The starting design was a 67-residue helical minibinder that laid its third helix across the strands of the bacterial ribonuclease P protein component, while the end of its second helix and the following loop met a target helix. All structures and mutation effects were inferred from computational predictions rather than measured.

Target: MKPCSFTKKERLLKKQDFIEAVSKGRRFRTKNFTIFIKQNDRGIKRLGLSVSRKVGTAVKRNRIKRLIREFFRQNKEMFPASSDISISVRYGYSPAGLSEPARELAEFLTRLKSITNGG

Starting binder: MDEAIDRIARRLREPGATRAAVRAGARIAEDLFRNVDEDDEDAFQDIESFLVEVLEIYEDKFGEELQ

Co-folded model of the target and the binder:
């Protein structure tokens, strides 16, 4: 039993889902990420990832994707409910260490809850 | 493909790039994205990242989101 998993249904797998997140969702920018968040009516959180070749080698890009997927699996409660989340790594990103993507995302999600709970 | 989208992005970042030019770049990016094979993960990610980059260029230049 794995309570912290990233299942196939939790992936943003289709081009149309990404387009809807961009066109109908909210856009947020952090130091190293552009993040689109669109509420869905599926009752689950779905994650899409994009890492440009400009970030580095395939090994580096795959490592970054793996770190973000692991963060999502372990911190699902930090992400907004019933939402499609698309995370794009910004042009020129060069992380100093392996924990940097997770730290930046955690800080963003904390801020996001503060903004959305302001009502 | 990689070189072509990099060249377009560089041109759109130039100070003289107009709102119309950046909007045209966004349409190019959307067309590429609509036609990319989802199973070609590298191409898909490159084109998706390009689309996001053009949206960022627009916002940086004009102070508003391109929707």
């Amino acid at each position: 039993m794995k309570p912290c998993s990233f299942t196939k249904k939790e992936r943003l797998l289709k081009k149309q889902d990404f387009i809807e997140a961009v066109s109908k969702g909210r856009r947020f920018r952090t130091k190293n990420f552009t993040i689109f968040i669109k509420q869905n009516d599926r009752g689950i959180k779905r994650l899409g990832l994009s890492v440009s070749r400009k970030v580095g080698t395939a090994v580096k890009r795959n490592r970054i994707k793996r770190l973000i997927r692991e963060f999502f699996r372990q911190n699902k409660e930090m992400f907004p409910a019933s939402s499609d989340i698309s995370i794009s790594v910004r042009y020129g990103y060069s992380p100093a260490g392996l924990s940097e993507p997770a730290r930046e995302l955690a800080e963003f999600l904390t801020r996001l809850k503060s903004i959305t709970n302001g009502g | 493909m990689d070189e072509a989208i990099d060249r377009i992005a560089r041109r759109l970042r130039e100070p003289g790039a107009t709102r119309a030019a950046v909007r045209a770049g966004a349409r190019i990016a959307e067309d590429l994205f609509r036609n990319v094979d989802e199973d070609d993960e590298d191409a898909f990610q490159d084109i998706e990242s390009f689309l996001v980059e053009v949206l960022e260029i627009y916002e940086d230049k004009f102070g508003e989101e391109l929707q």

Binder Phe33 rested against target Lys15, Phe18 and Ile19, and binder Val52 against target Thr34 and Ser88, with acidic side chains pairing with the surrounding lysines and arginines. Each round mutated the incumbent, the best design so far.

In round 1, the binder carrying p.Glu41Asn and p.Val52Asn was predicted to bind more loosely. No reliable pose emerged. Within binder helix 3, Glu41 had lacked steady contacts whereas Val52 had sat against the target, making the polar replacement of valine the likelier, though unproven, cause.

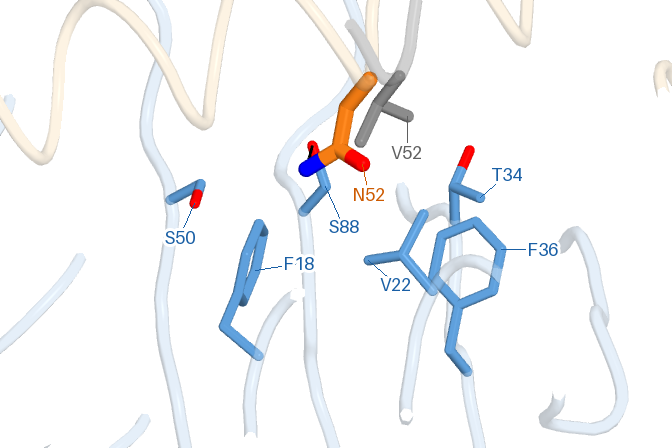
Binder p.Val52Asn, with the old side chain gray, the new one orange, and target residues including Phe18, Thr34 and Ser88 blue. The close-ups each come from a single predicted structure, whose polar contacts are dashed; the text goes by what most predictions agree on, which may be fewer bonds.

Round 2, p.Asp46Thr in helix 3, amounted to a neutral change in predicted binding. Aspartate had formed a salt bridge with target Arg53, which threonine only grazed, suggesting that this charge pair was dispensable here. The mutation was not kept.

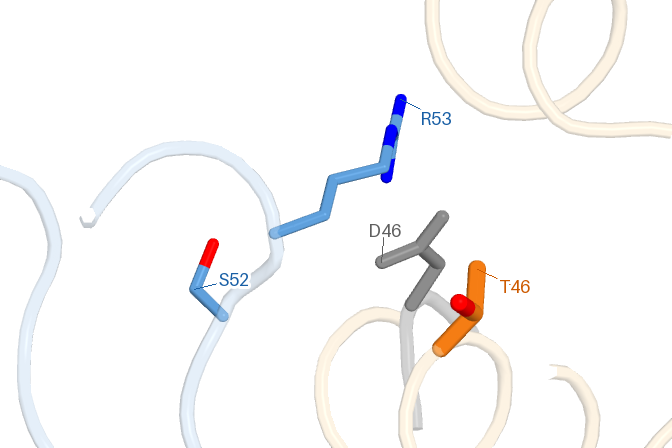
Binder p.Asp46Thr beside target Ser52 and Arg53.

With p.Ala20Ser in round 3, the modelled grip neither tightened nor loosened. Neither side chain at this helix 2 position steadily touched the target, and the incumbent stayed.

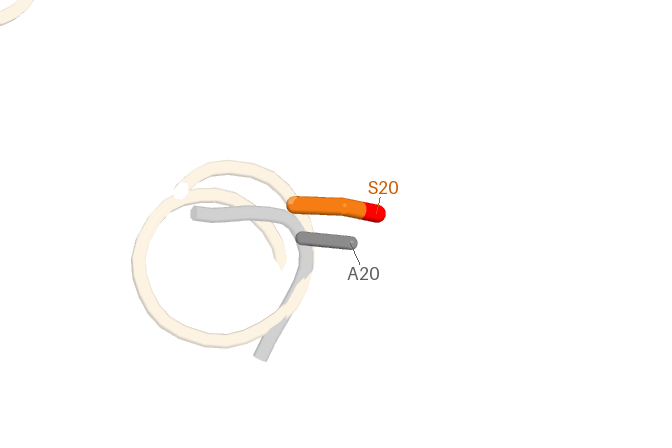
Binder p.Ala20Ser, with no target residue close enough to draw.

According to the model, p.Leu55Val and p.Leu66Met in round 4 likely had no net effect on binding. In binder helix 3, residue 55 moved from target Arg27 to the hydrophobic Val22 and Phe36, while residue 66 in the tail remained marginal. New packing may have offset losses such as the salt bridge from binder Glu59 to target Arg29. Neither mutation was retained.

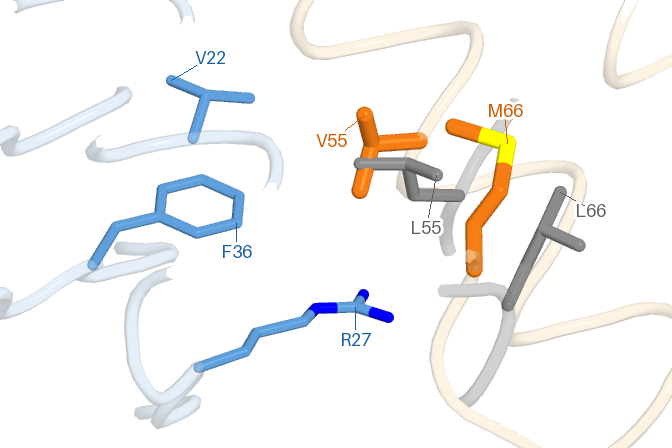
Binder p.Leu55Val and p.Leu66Met with target Val22, Arg27 and Phe36.

Round 5 assessed p.Gln45Trp with p.Leu66Gln, and predicted binding was far weaker than the incumbent's. The variant could not be placed with confidence. Binder Gln45, in helix 3, had hydrogen-bonded to target Lys65 and the Val51 backbone, an arrangement that bulky tryptophan probably could not reproduce. The tail mutation's share was not isolated.

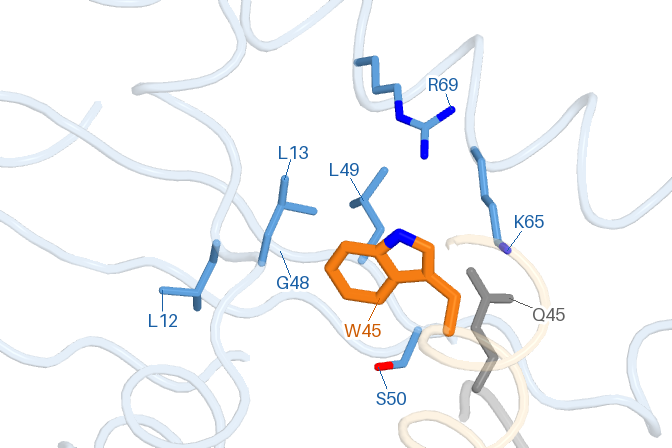
Binder p.Gln45Trp among target residues including Leu49, Ser50 and Lys65.

In round 6, the binder carrying p.Glu56Asn was predicted to bind more tightly. This helix 3 position kept its hydrogen bond to target Thr34 but lost its salt bridge to Arg90, while the backbone of binder Leu55 gained a hydrogen bond to target Arg27. The shorter, neutral amide may have let the helix settle better. This variant became the incumbent.

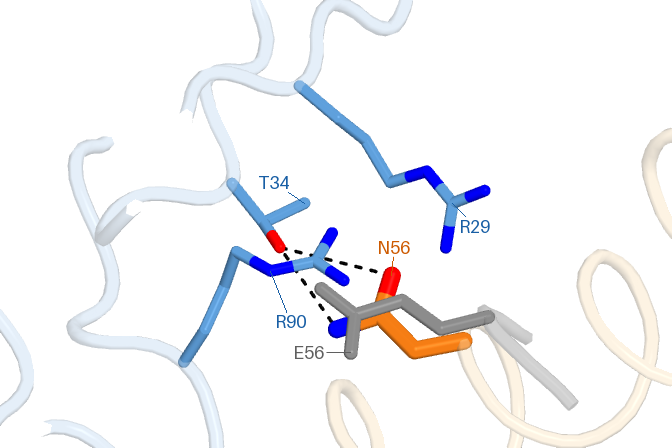
Binder p.Glu56Asn with target Arg29, Thr34 and Arg90.

Round 7, p.Glu48Val with p.Ser49Asp in helix 3, was a predicted setback. Binder Val48 still touched target Phe18 but no longer Ser50, and binder Asp49 hydrogen-bonded to target Ser52 instead of Ser50. Disengaging from that strand may have mattered, as may the poor helix-forming tendency of both new residues.

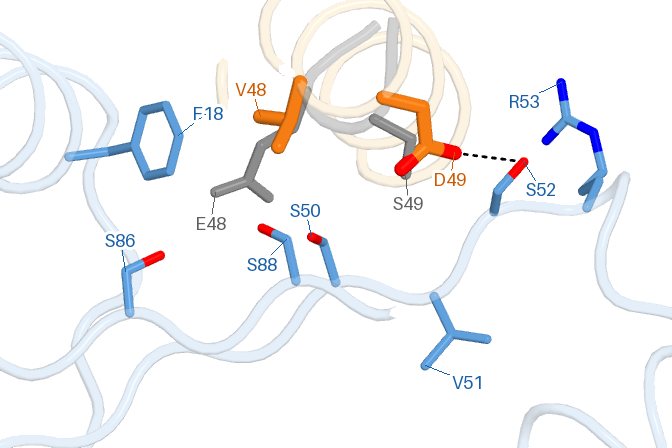
Binder p.Glu48Val and p.Ser49Asp near target Phe18, Ser50 and Ser52.

With p.Arg13Lys and p.Phe44Trp in round 8, the modelled grip loosened. In binder helix 1, lysine lost arginine's contact with target Tyr91. In helix 3, tryptophan lay against target Phe18 rather than Arg11 and Lys15. The larger ring may have disturbed its neighbours, but either mutation could have been responsible.

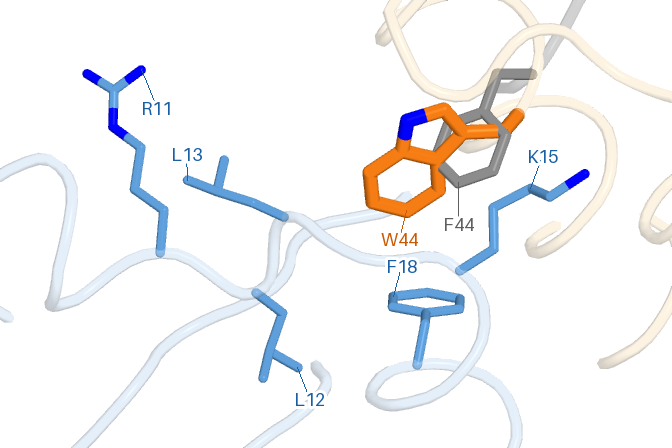
Binder p.Phe44Trp near target Arg11, Lys15 and Phe18.

According to the model, p.Val52Phe in round 9 likely diminished binding greatly. The incumbent's valine nestled among target Phe18, Thr34, Phe36 and Ser88. Phenylalanine exchanged target Thr34 for Val22, and binder Ser49 lost its hydrogen bond to target Ser50. The site apparently required a compact shape as well as hydrophobicity.

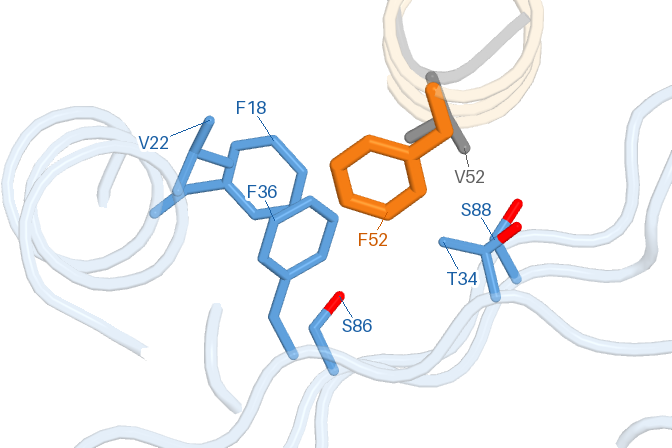
Binder p.Val52Phe among target residues including Phe18, Val22, Thr34 and Phe36.

Round 10 assessed p.Phe44Leu, and predicted binding was stronger than the incumbent's. Leucine stayed against target Lys15 but left Arg11, while binder Asn56 gained packing against target Arg29. Other interactions disappeared, so contacts alone did not explain the gain; a smaller side chain may simply have fitted more easily. The mutation was carried forward alongside p.Glu56Asn.

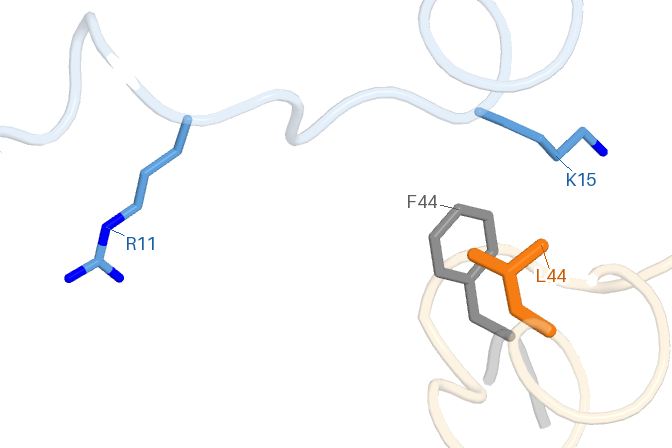
Binder p.Phe44Leu with target Arg11 and Lys15.

In round 11, the binder carrying p.Val36Tyr and p.Ala43Trp was predicted to bind more loosely. Binder loop residue 36 kept its backbone hydrogen bond to target Lys15, and residue 43 in helix 3 still only brushed target Arg53. The rings added bulk without new partners and perhaps shifted the loop, since binder Glu38 stopped resting on target Lys15.

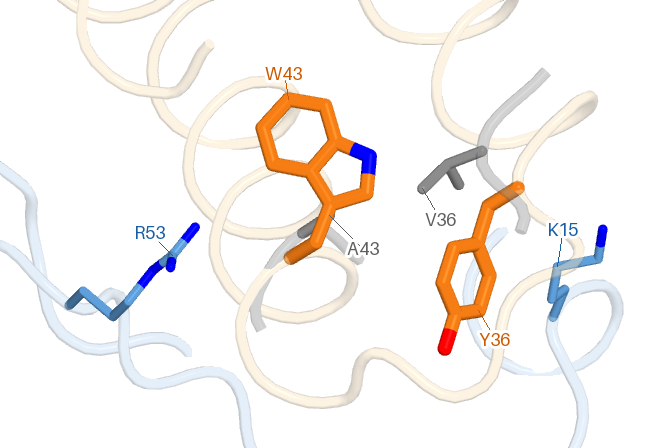
Binder p.Val36Tyr and p.Ala43Trp with target Lys15 and Arg53.

Round 12, p.Glu48Phe, was a large predicted setback. Glutamate had both leaned on target Phe18 and hydrogen-bonded to Ser50. Phenylalanine additionally reached target Val22 but could not form that bond, and binder Val52 lost contact with target Phe18. The ring probably competed with existing packing while removing a useful polar group.

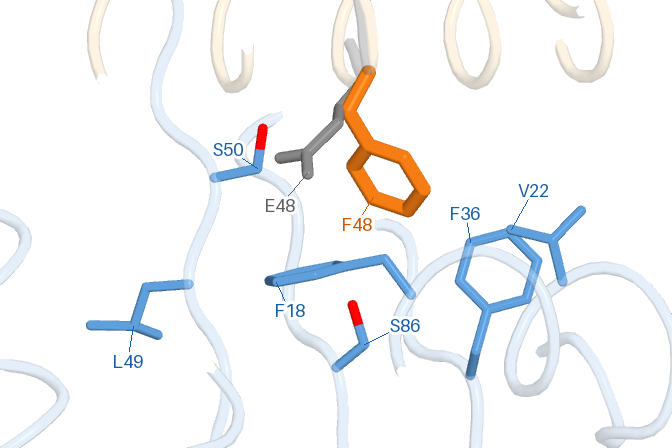
Binder p.Glu48Phe near target Phe18, Val22 and Ser50.

With p.Asp42Phe in round 13, the modelled grip was essentially unchanged. This residue, early in helix 3, remained against target Arg53 but gave up its salt bridge to Arg61. Packing of the ring along the arginine may have compensated. The incumbent stood.

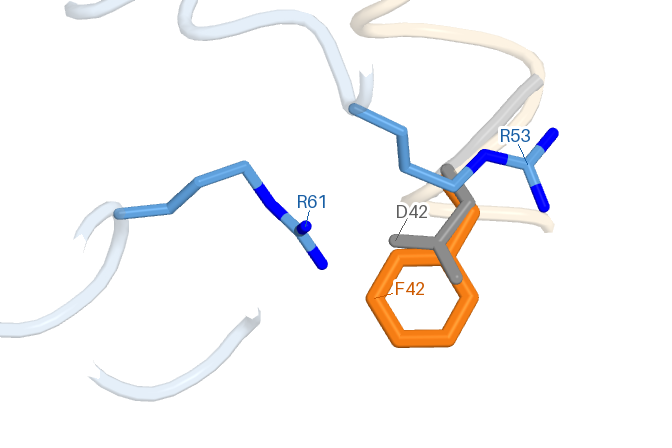
Binder p.Asp42Phe with target Arg53 and Arg61.

According to the model, p.Glu38Asp in round 14 likely diminished binding. The loop glutamate had lain against target Lys15, whereas aspartate formed a salt bridge with it, and binder Glu41 gained another with target Lys65. Packing by the longer side chain was seemingly worth more than these charge pairs.

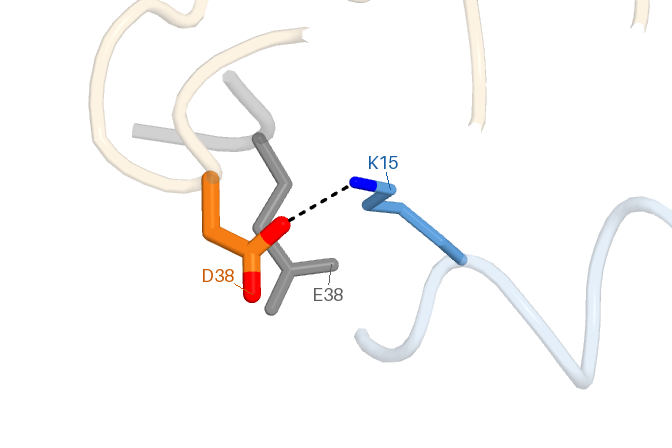
Binder p.Glu38Asp beside target Lys15.

Round 15 assessed p.Glu38Gly with p.Asp46Ala, and predicted binding was weaker than the incumbent's. Glycine scarcely reached target Lys15, alanine abandoned target Ser52 and Arg53, and binder Asp42 lost its hold on target Arg53 and Arg61. Rounds 2 and 14 pointed towards the loop mutation, although alanine, lacking threonine's hydroxyl, could also have contributed.

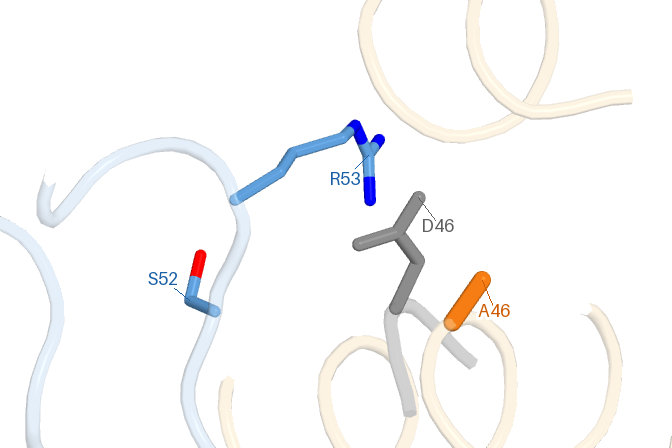
Binder p.Asp46Ala with target Ser52 and Arg53.

In round 16, the binder carrying p.Phe33Trp was predicted to bind much like the incumbent. At the end of helix 2, tryptophan added a hydrogen bond to the backbone of target Lys15 and touched Gln16 in place of Phe18. These exchanges apparently balanced, and the mutation was dropped.

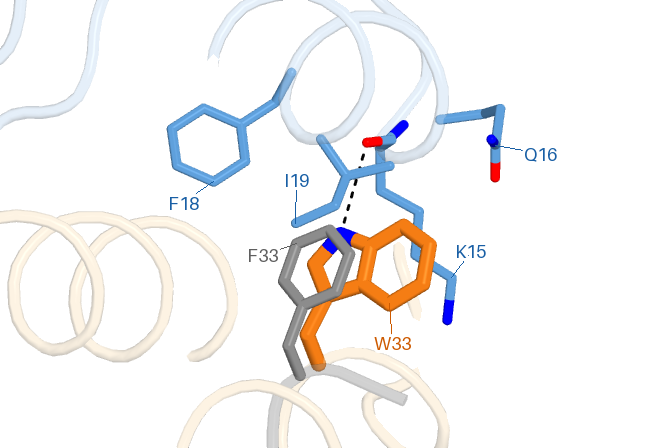
Binder p.Phe33Trp with target Lys15, Gln16, Phe18 and Ile19.

Round 17, p.Glu14Tyr, was neutral in the predictions. This position in the loop after helix 1 made no lasting target contact with either side chain, and the incumbent remained.

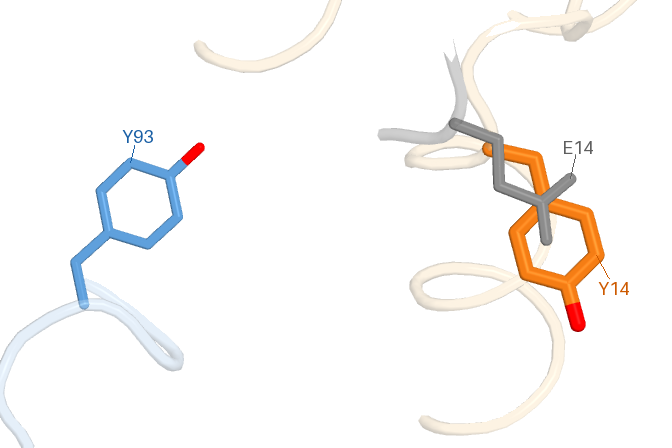
Binder p.Glu14Tyr with target Tyr93.

With p.Phe33Leu and p.Glu59Tyr in round 18, the modelled grip tightened. Leucine preserved the packing against target Phe18 and Ile19 and the backbone hydrogen bond to Lys15. In helix 3, tyrosine replaced salt bridges to target Arg27 and Arg29 with packing against Arg27, plausibly because aromatic rings pair well with arginine's flat, charged end. Binder Glu65 gained a salt bridge to target Arg27, and binder Leu55 reached target Val22. Both mutations were kept, their separate contributions unknown.

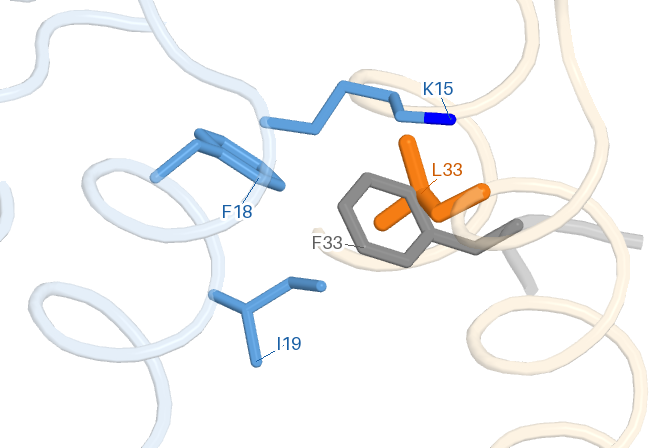
Binder p.Phe33Leu with target Lys15, Phe18 and Ile19.

The best design overall combined p.Phe33Leu, p.Phe44Leu, p.Glu56Asn and p.Glu59Tyr. Its interface was confidently modelled, and its predicted binding was far better than that of the starting design.

Final binder: MDEAIDRIARRLREPGATRAAVRAGARIAEDLLRNVDEDDEDALQDIESFLVEVLNIYYDKFGEELQ

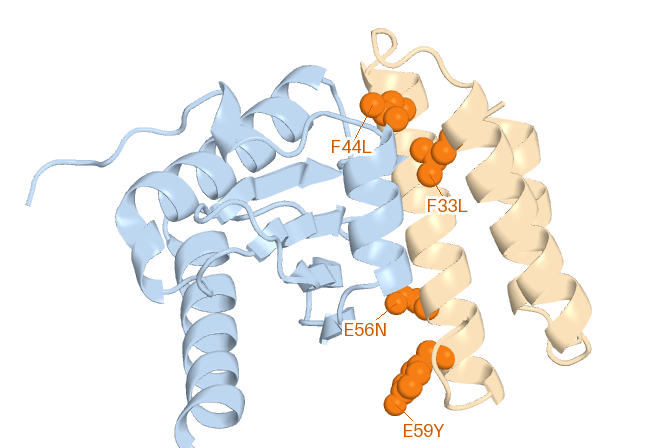
The final complex, with the target pale blue, the binder pale orange, and side chains differing from the start as orange spheres.

Against this target, the predictions favored compact hydrophobic side chains around target Lys15, Phe18 and Phe36, bordered by well-placed polar groups. On the binder, that meant valine at 52, leucine at 44, and a nonpolar residue at 33, where several sizes were tolerated. Hydrogen bonding was best served by binder Gln45, Glu48 and Asn56, while Glu38 and the backbone of residues 33, 34 and 36 held target Lys15. Binder Tyr59 against target Arg27 was favored in combination with p.Phe33Leu.

The predictions disfavored phenylalanine at binder positions 48 and 52 and shortening of Glu38. Paired mutations also cautioned against asparagine at 52 and tryptophan at 44 or 45. Although the target surface was strongly basic, several salt bridges were lost without predicted cost, so side-chain fit appeared to matter more than added charge pairing.